Q: The target is a bacterial phospholipid/glycerol acyltransferase domain-containing protein.

Target sequence: MIYFISRNILKLLFKIFFRLEIIGAENCPKNGPLIIAPNHESFLDPLIAGFAVPRALNFMARDTLFKNKIFGKILISVNAFPLRRKGADLGAMRLAIDKLRQAKAVLIFPEGTRSKDGSFGSPRAGIGFLAASSGASILPCYIKGSMGALPKGAIFPRFKKISVYVGKALSFDKGSFGKEYYMQIAEKTMTAICELKENSNAYRCHCERTK

Starting minibinder sequence: FEPPPPGETEAERKARLNRMADELEARMMVVKDRIEELKAEGEEKNAGMIAMLQRMFRALHAEYMPVFMQLEQ

The two are predicted to dock like this:
């Protein structure tokens, strides 16, 4: 399909203009239902997450993003689907469950919204519901630098370095359920993302170490 | 599913949805516990009852999903 052609073209552009670096891509499970779970700081993050893994990634985007024909075609080429704002949470969840039942990979931001200042927000339990209901593994990812490249509310990108750190896949008991369990899954996912962030800072700061 | 009371505040809405979710979770837990009991007694001899209870669990889970999703909004 055209997905991988479009992905590789855009990935090359990001490598050139944003000096894109991907660490740990080998951790991505090759098969089975998978939830890709990055932090969210920028409008670019769905595309960046798609570059980080060798699997076709499915995600939903607001229908207003498809109004520009050129940008809309780019979104479709990378498996973005338009979704109306009202009722989007129920529709998005049902579609995500359907994709996972087909053993596909879906993108879910555990925070639910973009960070305003680069800090991690509280996780939303929806990713836990999805994982527990489908039996999917969760692949935590830390996207570094995307806020600097296109912060929330900005119109024009800045060509700053973007790095992605792909962690080890997390598995959860399909038989368990409940709001508390789904939140525990979400919290474990955020903890894994936080560990990736801490490791990325230690990797970049050769002069100092966090104690 | 019942329509929300007129003039409901956000706090009142979350409390109502939490009560609905808790009630459905409790019913799902009772069904799951019964399924596990029957499996421990003998999965083969209890297969019909287990299948019926599994259908009941799936029905409860289907009622639960929209309540959970509204609560997460």
């Amino acid at each position: 399909m055209i997905y991988f052609i479009s992905r590789n073209i855009l990935k090359l552009l990001f490598k050139i203009f944003f000096r894109l670096e991907i660490i740990g891509a080998e951790n991505c499970p090759k098969n089975g239902p998978l939830i890709i779970a990055p932090n969210h700081e920028s409008f670019l993050d769905p595309l960046i997450a798609g570059f980080a893994v060798p699997r076709a990634l499915n995600f939903m985007a607001r229908d207003t993003l498809f109004k520009n024909k050129i940008f809309g075609k780019i979104l479709i080429s990378v498996n973005a689907f338009p979704l109306r704002r009202k009722g989007a949470d129920l529709g998005a969840m049902r579609l995500a469950i359907d994709k996972l039942r087909q053993a596909k990979a879906v993108l879910i931001f555990p925070e639910g919204t973009r960070s305003k200042d680069g800090s991690f927000g509280s996780p939303r339990a929806g990713i836990g519901f999805l994982a527990a209901s489908s039996g999917a593994s969760i692949l935590p990812c830390y996207i570094k630098g995307s806020m600097g490249a296109l912060p929330k509310g900005a119109i024009f990108p800045r060509f700053k370095k973007i790095s992605v750190y792909v962690g080890k896949a997390l598995s959860f008991d399909k038989g368990s359920f409940g709001k508390e369990y789904y939140m525990q899954i979400a919290e474990k996912t955020m903890t894994a993302i936080c560990e990736l962030k801490e490791n990325s800072n230690a990797y970049r700061c050769h002069c100092e170490r966090t104690k | 599913f019942e329509p929300p009371p007129p003039g409901e505040t956000e706090a009142e809405r979350k409390a109502r949805l939490n009560r609905m979710a808790d009630e459905l979770e409790a019913r799902m837990m009772v069904v799951k516990d019964r399924i596990e009991e029957l499996k421990a007694e003998g999965e083969e001899k209890n297969a019909g009852m287990i299948a019926m209870l599994q259908r009941m669990f799936r029905a409860l889970h289907a009622e639960y999903m929209p309540v959970f999703m509204q609560l997460e909004q």

A: Every structure and binding outcome discussed here is a computational prediction, not a measurement.

Q: The first step is Phe57Leu. True or false: this variant and the starting design are predicted to bind about equally?

A: False; the variant is predicted to bind worse. Phe57, on the binder's second helix, rests against Phe177 in a target loop, whereas the smaller leucine finds no lasting partner. Binder Tyr64 also loses its hydrogen bond to the backbone of target Lys179, and binder Met65 leaves target Ile97, although binder Met69 gains target Ala88. The starting design remains the running best.

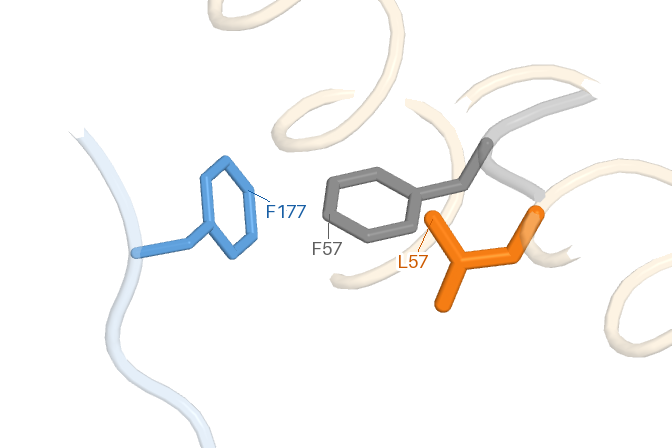
Phe57Leu beside target Phe177, with the old side chain gray, the new one orange and the target blue. These views use one predicted model apiece and draw its polar contacts as dashes; the text counts only contacts that most of the models share.

Q: Does Pro66Ala/Phe68Gly hurt or help predicted binding?

A: It hurts badly, leaving no reliable placement for the binder. On the second helix, Pro66 only grazes target Leu90, while Phe68 nestles among target Ala125, Gly126, Phe129 and Tyr182. Glycine removes that ring and tends to weaken helices, making it the likelier culprit, but this step cannot separate the mutations.

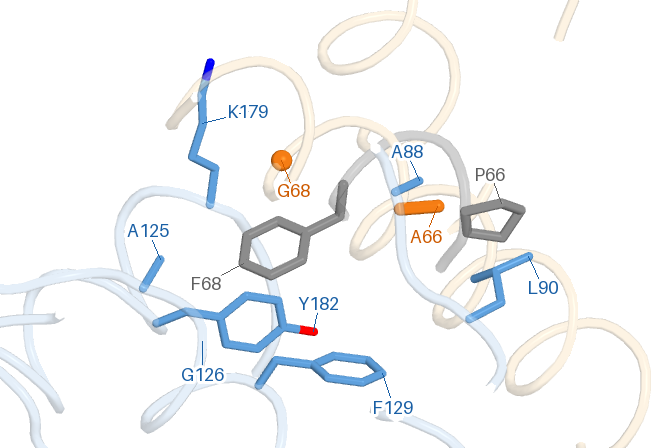
Pro66Ala/Phe68Gly with target Leu90, Ala125, Gly126, Phe129 and Tyr182.

Q: Is Lys32Ala worth pursuing for binding?

A: No, it is expected to bind far worse. Lys32, on the binder's first helix, lies against target Phe177 and hydrogen-bonds to the backbone of target Gly175. Alanine lacks both the reach and the amino group, which may matter in this design, but the variant's pose is too uncertain to confirm that.

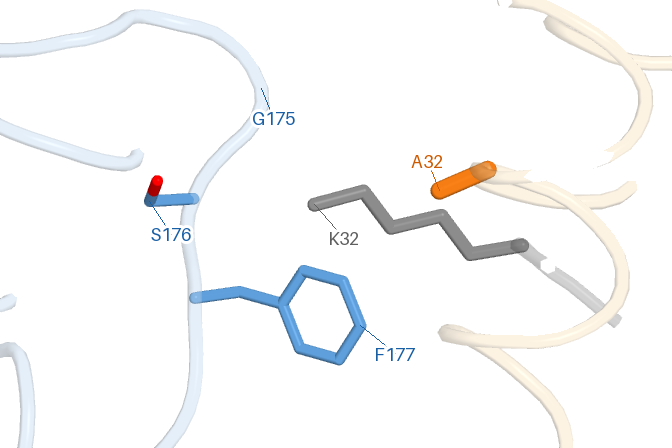
Lys32Ala near target Gly175, Ser176 and Phe177.

Q: Suppose I claim that Glu25Asp and the running best bind about equally in the predictions. True or false?

A: False; computed binding is much worse, with no dependable pose. Glu25, on the first helix, fits against target Gly178 and Lys179 and accepts a hydrogen bond from the latter's backbone. Aspartate keeps the charge but is a carbon shorter, which suggests that charge needs the proper reach here.

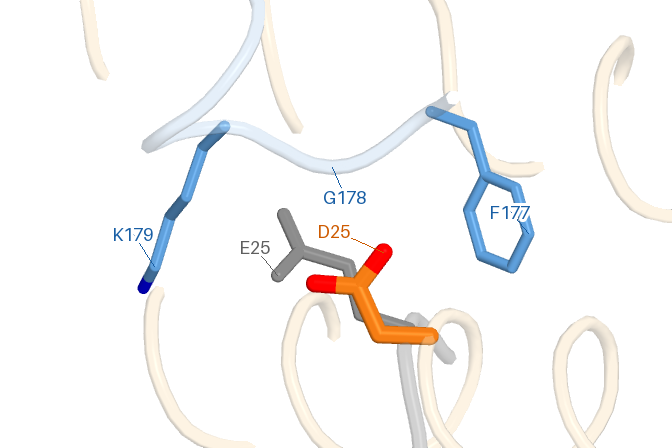
Glu25Asp near target Phe177, Gly178 and Lys179.

Q: Say whether Met29Arg hurts or helps.

A: It helps predicted binding and becomes the running best. At this first-helix position, methionine and arginine both lean on target Phe177. Arginine can lie along an aromatic ring while exposing its charged tip to water, but the unchanged contacts do not explain the gain.

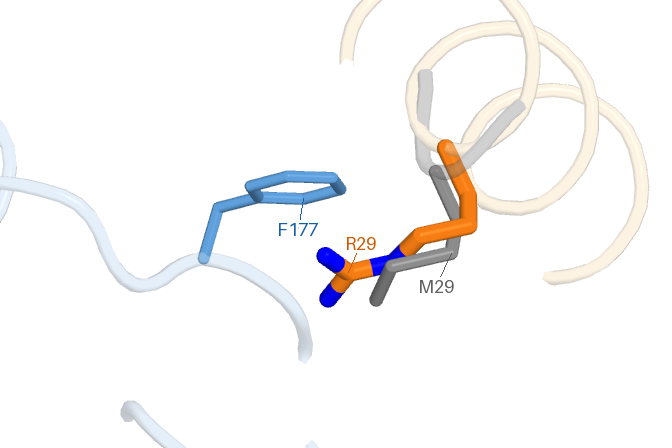
Met29Arg beside target Phe177.

Q: With Arg29 carried forward, is Glu72Gln worth pursuing?

A: Not for binding, which is predicted to stay about the same, so Glu72 is kept. Near the end of the second helix, it hydrogen-bonds through its backbone to target Arg124, and both touches target Ala125 and bonds to its backbone. Glutamine merely brushes those residues, so these bonds appear dispensable.

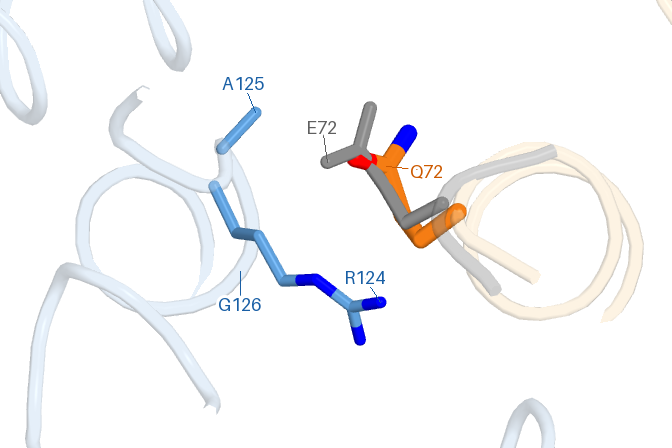
Glu72Gln with target Arg124, Ala125 and Gly126.

Q: True or false: Met65Gln roughly matches the running best in modelled binding?

A: False; it is modelled to bind worse. From the second helix, Met65 spreads across target Leu90, Met93, Arg94, Ile97 and Phe129, and glutamine retains only Phe129. Binder Pro66 and Phe68 also lose target Leu90 and Gly126, respectively, while binder Met69 picks up target Phe129. A polar amide probably suits this largely oily patch poorly.

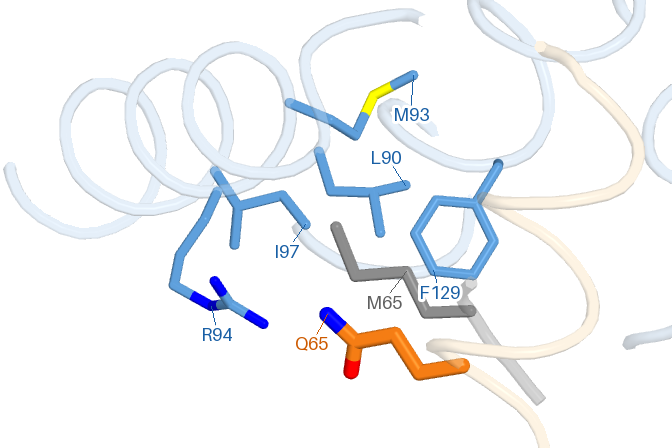
Met65Gln among target Leu90, Met93, Arg94, Ile97 and Phe129.

Q: Does Glu25Trp hurt or help?

A: It greatly hurts predicted binding, and no trustworthy pose emerges. In the running best, Glu25 touches target Gly178 and bonds to the backbone of target Lys179. Bulky tryptophan cannot accept that hydrogen bond as glutamate does. Together with aspartate's result, this suggests a need for an acceptor of suitable length.

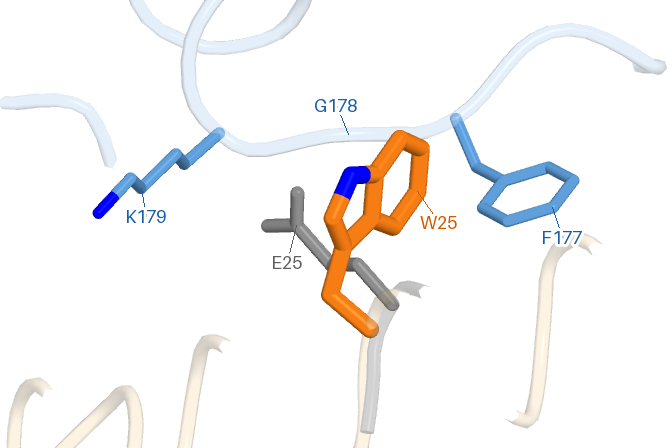
Glu25Trp near target Phe177, Gly178 and Lys179.

Q: Is the His61Val variant worth pursuing?

A: Yes, it is predicted to bind better, and Val61 joins Arg29 in the running best. Histidine at this second-helix position meets target Phe129, whereas valine meets target Ser133. A compact, nonpolar side chain may let the helix sit more comfortably against the target.

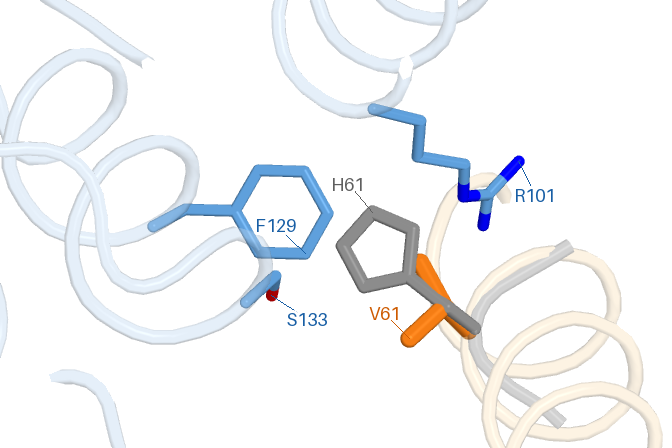
His61Val with target Arg101, Phe129 and Ser133, the old binder overlaid on the new pose.

Q: My next claim is that Met65Ala leaves predicted binding about where it is. True or false?

A: False; predicted binding weakens. Alanine still touches target Phe129 but gives up Leu90, Met93, Arg94 and Ile97. A new contact between binder Phe68 and target Lys179 does not compensate. Being nonpolar is apparently insufficient if the side chain is too short to cover the patch.

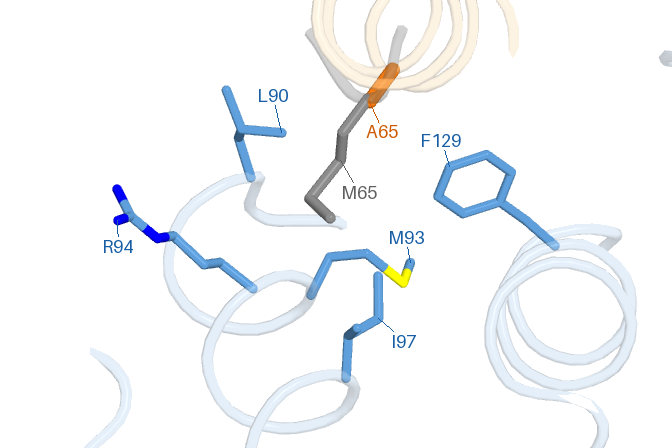
Met65Ala among target Leu90, Met93, Arg94, Ile97 and Phe129.

Q: Say whether Met65Phe hurts or helps.

A: It hurts computed binding, so methionine stays. Phenylalanine keeps target Leu90, Met93, Arg94 and Phe129 but misses Ile97, as glutamine and alanine do. A flat, rigid ring may follow this surface less well than a flexible chain.

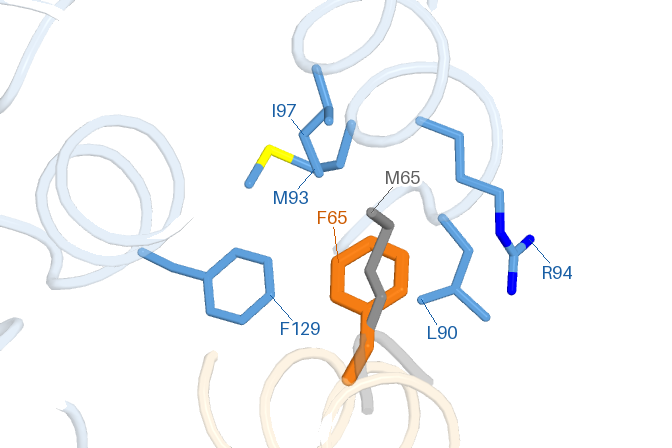
Met65Phe among target Leu90, Met93, Arg94, Ile97 and Phe129.

Q: Is Tyr64Thr/Met65Leu worth taking further?

A: Yes, it is expected to bind better, and both mutations enter the running best. Leucine preserves methionine's contacts, including target Ile97. Next door on the second helix, threonine keeps target Phe129 but gives up tyrosine's packing and hydrogen bond with target Tyr182. Binder Glu25 now bonds to that target tyrosine, and binder Val61 reaches target Ile97. Removing the binder's ring may allow a closer fit, but neither mutation is tested alone, so the credit belongs to the pair.

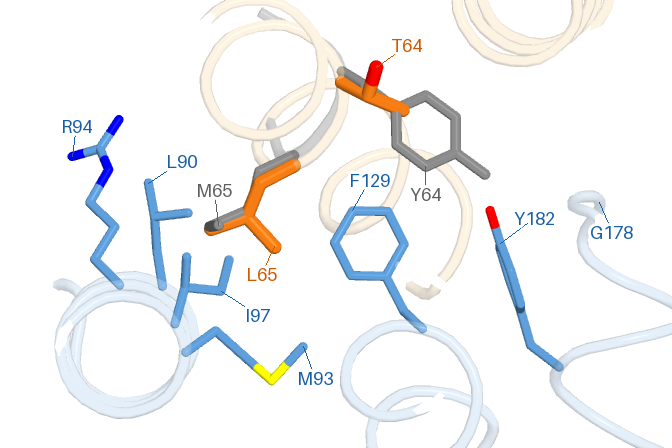
Tyr64Thr/Met65Leu with target Leu90, Met93, Ile97, Phe129 and Tyr182.

Q: True or false: Lys32Arg and this running best are expected to bind about equally?

A: True, the predictions are about level, and lysine stays. By now Lys32 contacts target Phe177 without its original hydrogen bond. Arginine only skims target Ala132, Lys174 and Gly175, suggesting that lysine's packing is not essential in this design.

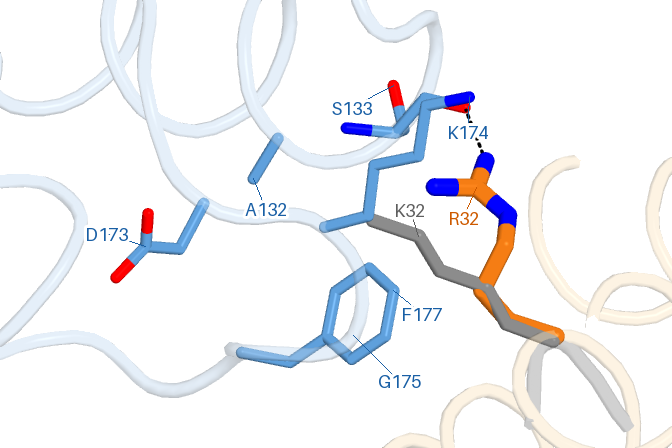
Lys32Arg near target Ala132, Lys174, Gly175 and Phe177.

Q: Does Lys32Phe/Phe68Thr hurt or help?

A: It severely hurts modelled binding, and the binder's placement becomes uncertain. The mutations replace both the lysine beside target Phe177 and the ring lodged among target Ala125, Gly126, Phe129 and Tyr182. Threonine probably cannot fill the ring's space, though either mutation could contribute.

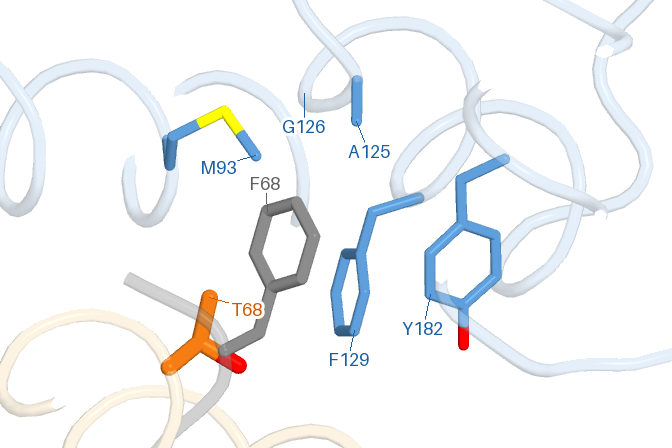
Phe68Thr with target Ala125, Gly126, Phe129 and Tyr182, the variant overlaid on the earlier design's pose.

Q: Is Phe68Tyr worth pursuing for binding?

A: No, it is predicted to bind far worse, with no convincing pose. Tyrosine adds just a hydroxyl to the ring that meets target Ala125, Gly126, Phe129 and Tyr182. The site may lack room for that group or a partner to bond with it. This single mutation shows how sensitive the predictions are to binder position 68.

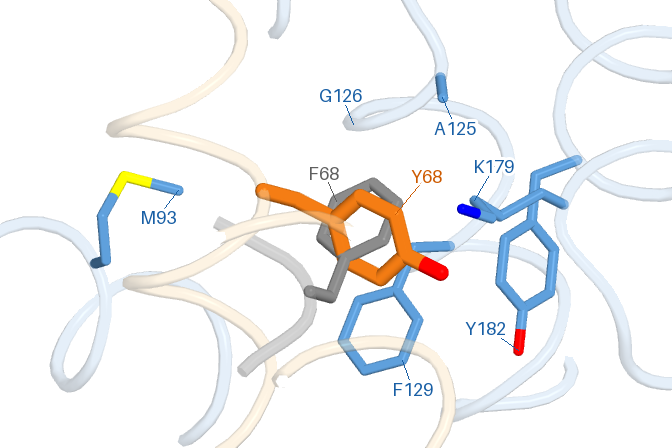
Phe68Tyr among target Met93, Ala125, Gly126, Phe129 and Tyr182.

Q: Suppose I say Arg58Glu is about equal to the running best in predicted binding. True or false?

A: True, about equal, so arginine stays. Arg58, on the second helix, touches target Arg101, bringing positive charges together. Glutamate keeps the contact and removes the like-charge pairing, but forms no salt bridge. Surrounding water may soften the effect of charge here.

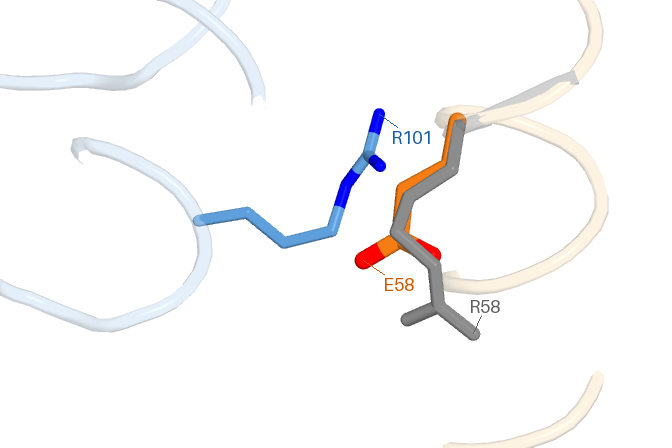
Arg58Glu beside target Arg101.

Q: Say whether Gln54Arg hurts or helps.

A: Neither; computed binding is about the same, and the mutation is not kept. Neither glutamine nor arginine makes a persistent target contact from this second-helix position, which probably explains the indifference.

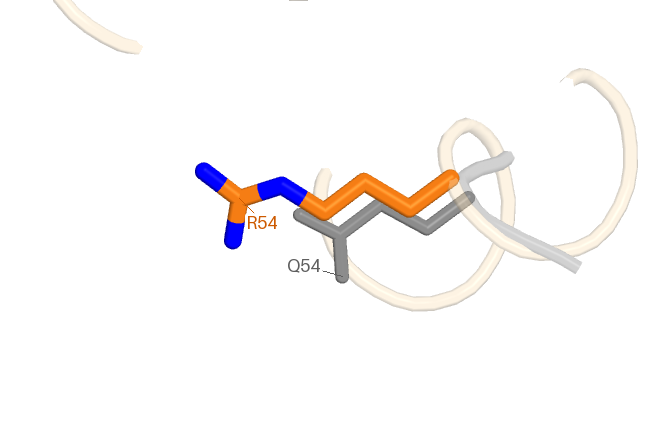
Gln54Arg, with no target residue near enough to be drawn.

Q: Is Lys32Thr worth pursuing?

A: Not for binding, which is predicted to be essentially unchanged, so lysine remains. Threonine contacts target Gly175 in place of Phe177. Binder position 32 thus tolerates threonine and arginine here, although alanine is very costly in the starting design. The intervening mutations may have reduced its importance, but the contacts do not settle that.

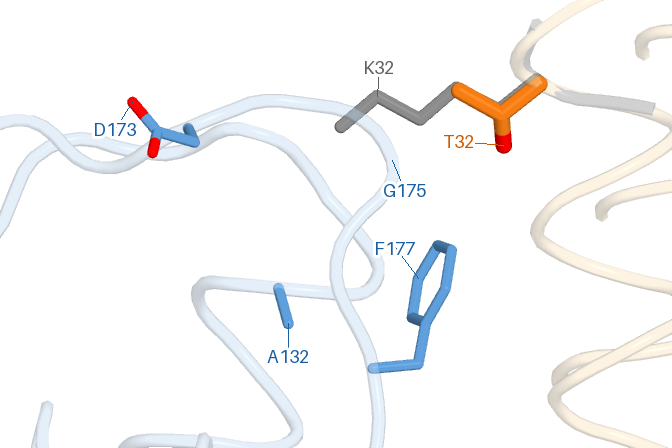
Lys32Thr near target Ala132, Asp173, Gly175 and Phe177.

Q: Which design is best overall?

A: The one carrying Met29Arg/His61Val/Tyr64Thr/Met65Leu. It is predicted to bind far better than the start, with a confidently modelled interface.

Final sequence: FEPPPPGETEAERKARLNRMADELEARMRVVKDRIEELKAEGEEKNAGMIAMLQRMFRALVAETLPVFMQLEQ

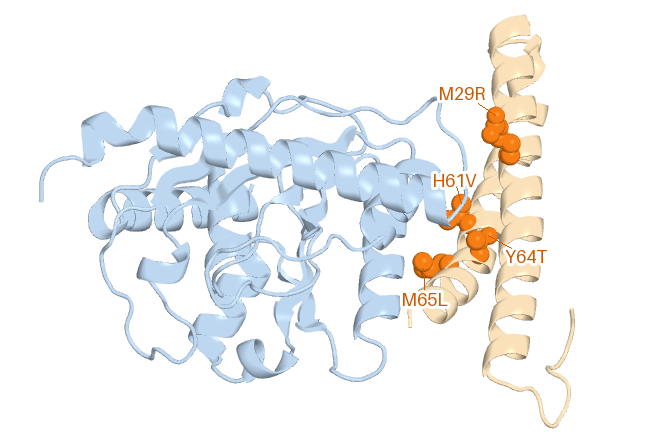
The final complex, with the target pale blue, the binder pale orange and the side chains that differ from the start as orange spheres.

Q: What does this target want from a binder?

A: The predictions favor a closely fitted, mostly nonpolar face on the binder's second helix. That means phenylalanine at 68, against target Ala125, Gly126, Phe129 and Tyr182, and leucine or methionine at 65, spanning target Leu90, Met93 and Ile97. Compact valine is favored at 61, and threonine works at 64 alongside Leu65. Binder Phe57 contacts target Ser133 and Phe177, while binder Met69, never varied, covers target Asp89, Leu90 and Met93.

On the first helix, they favor glutamate at 25, which ends up hydrogen-bonded to target Tyr182, and arginine at 29, which joins binder Met28 and Lys32 around target Phe177.

They disfavor replacing binder Phe68, even with tyrosine, shortening or enlarging Glu25, swapping Phe57 for leucine, and putting a polar, tiny or aromatic side chain at 65. Alanine at 32 is a risk, while the charge changes tried at binder positions 54, 58 and 72 offer no predicted gain.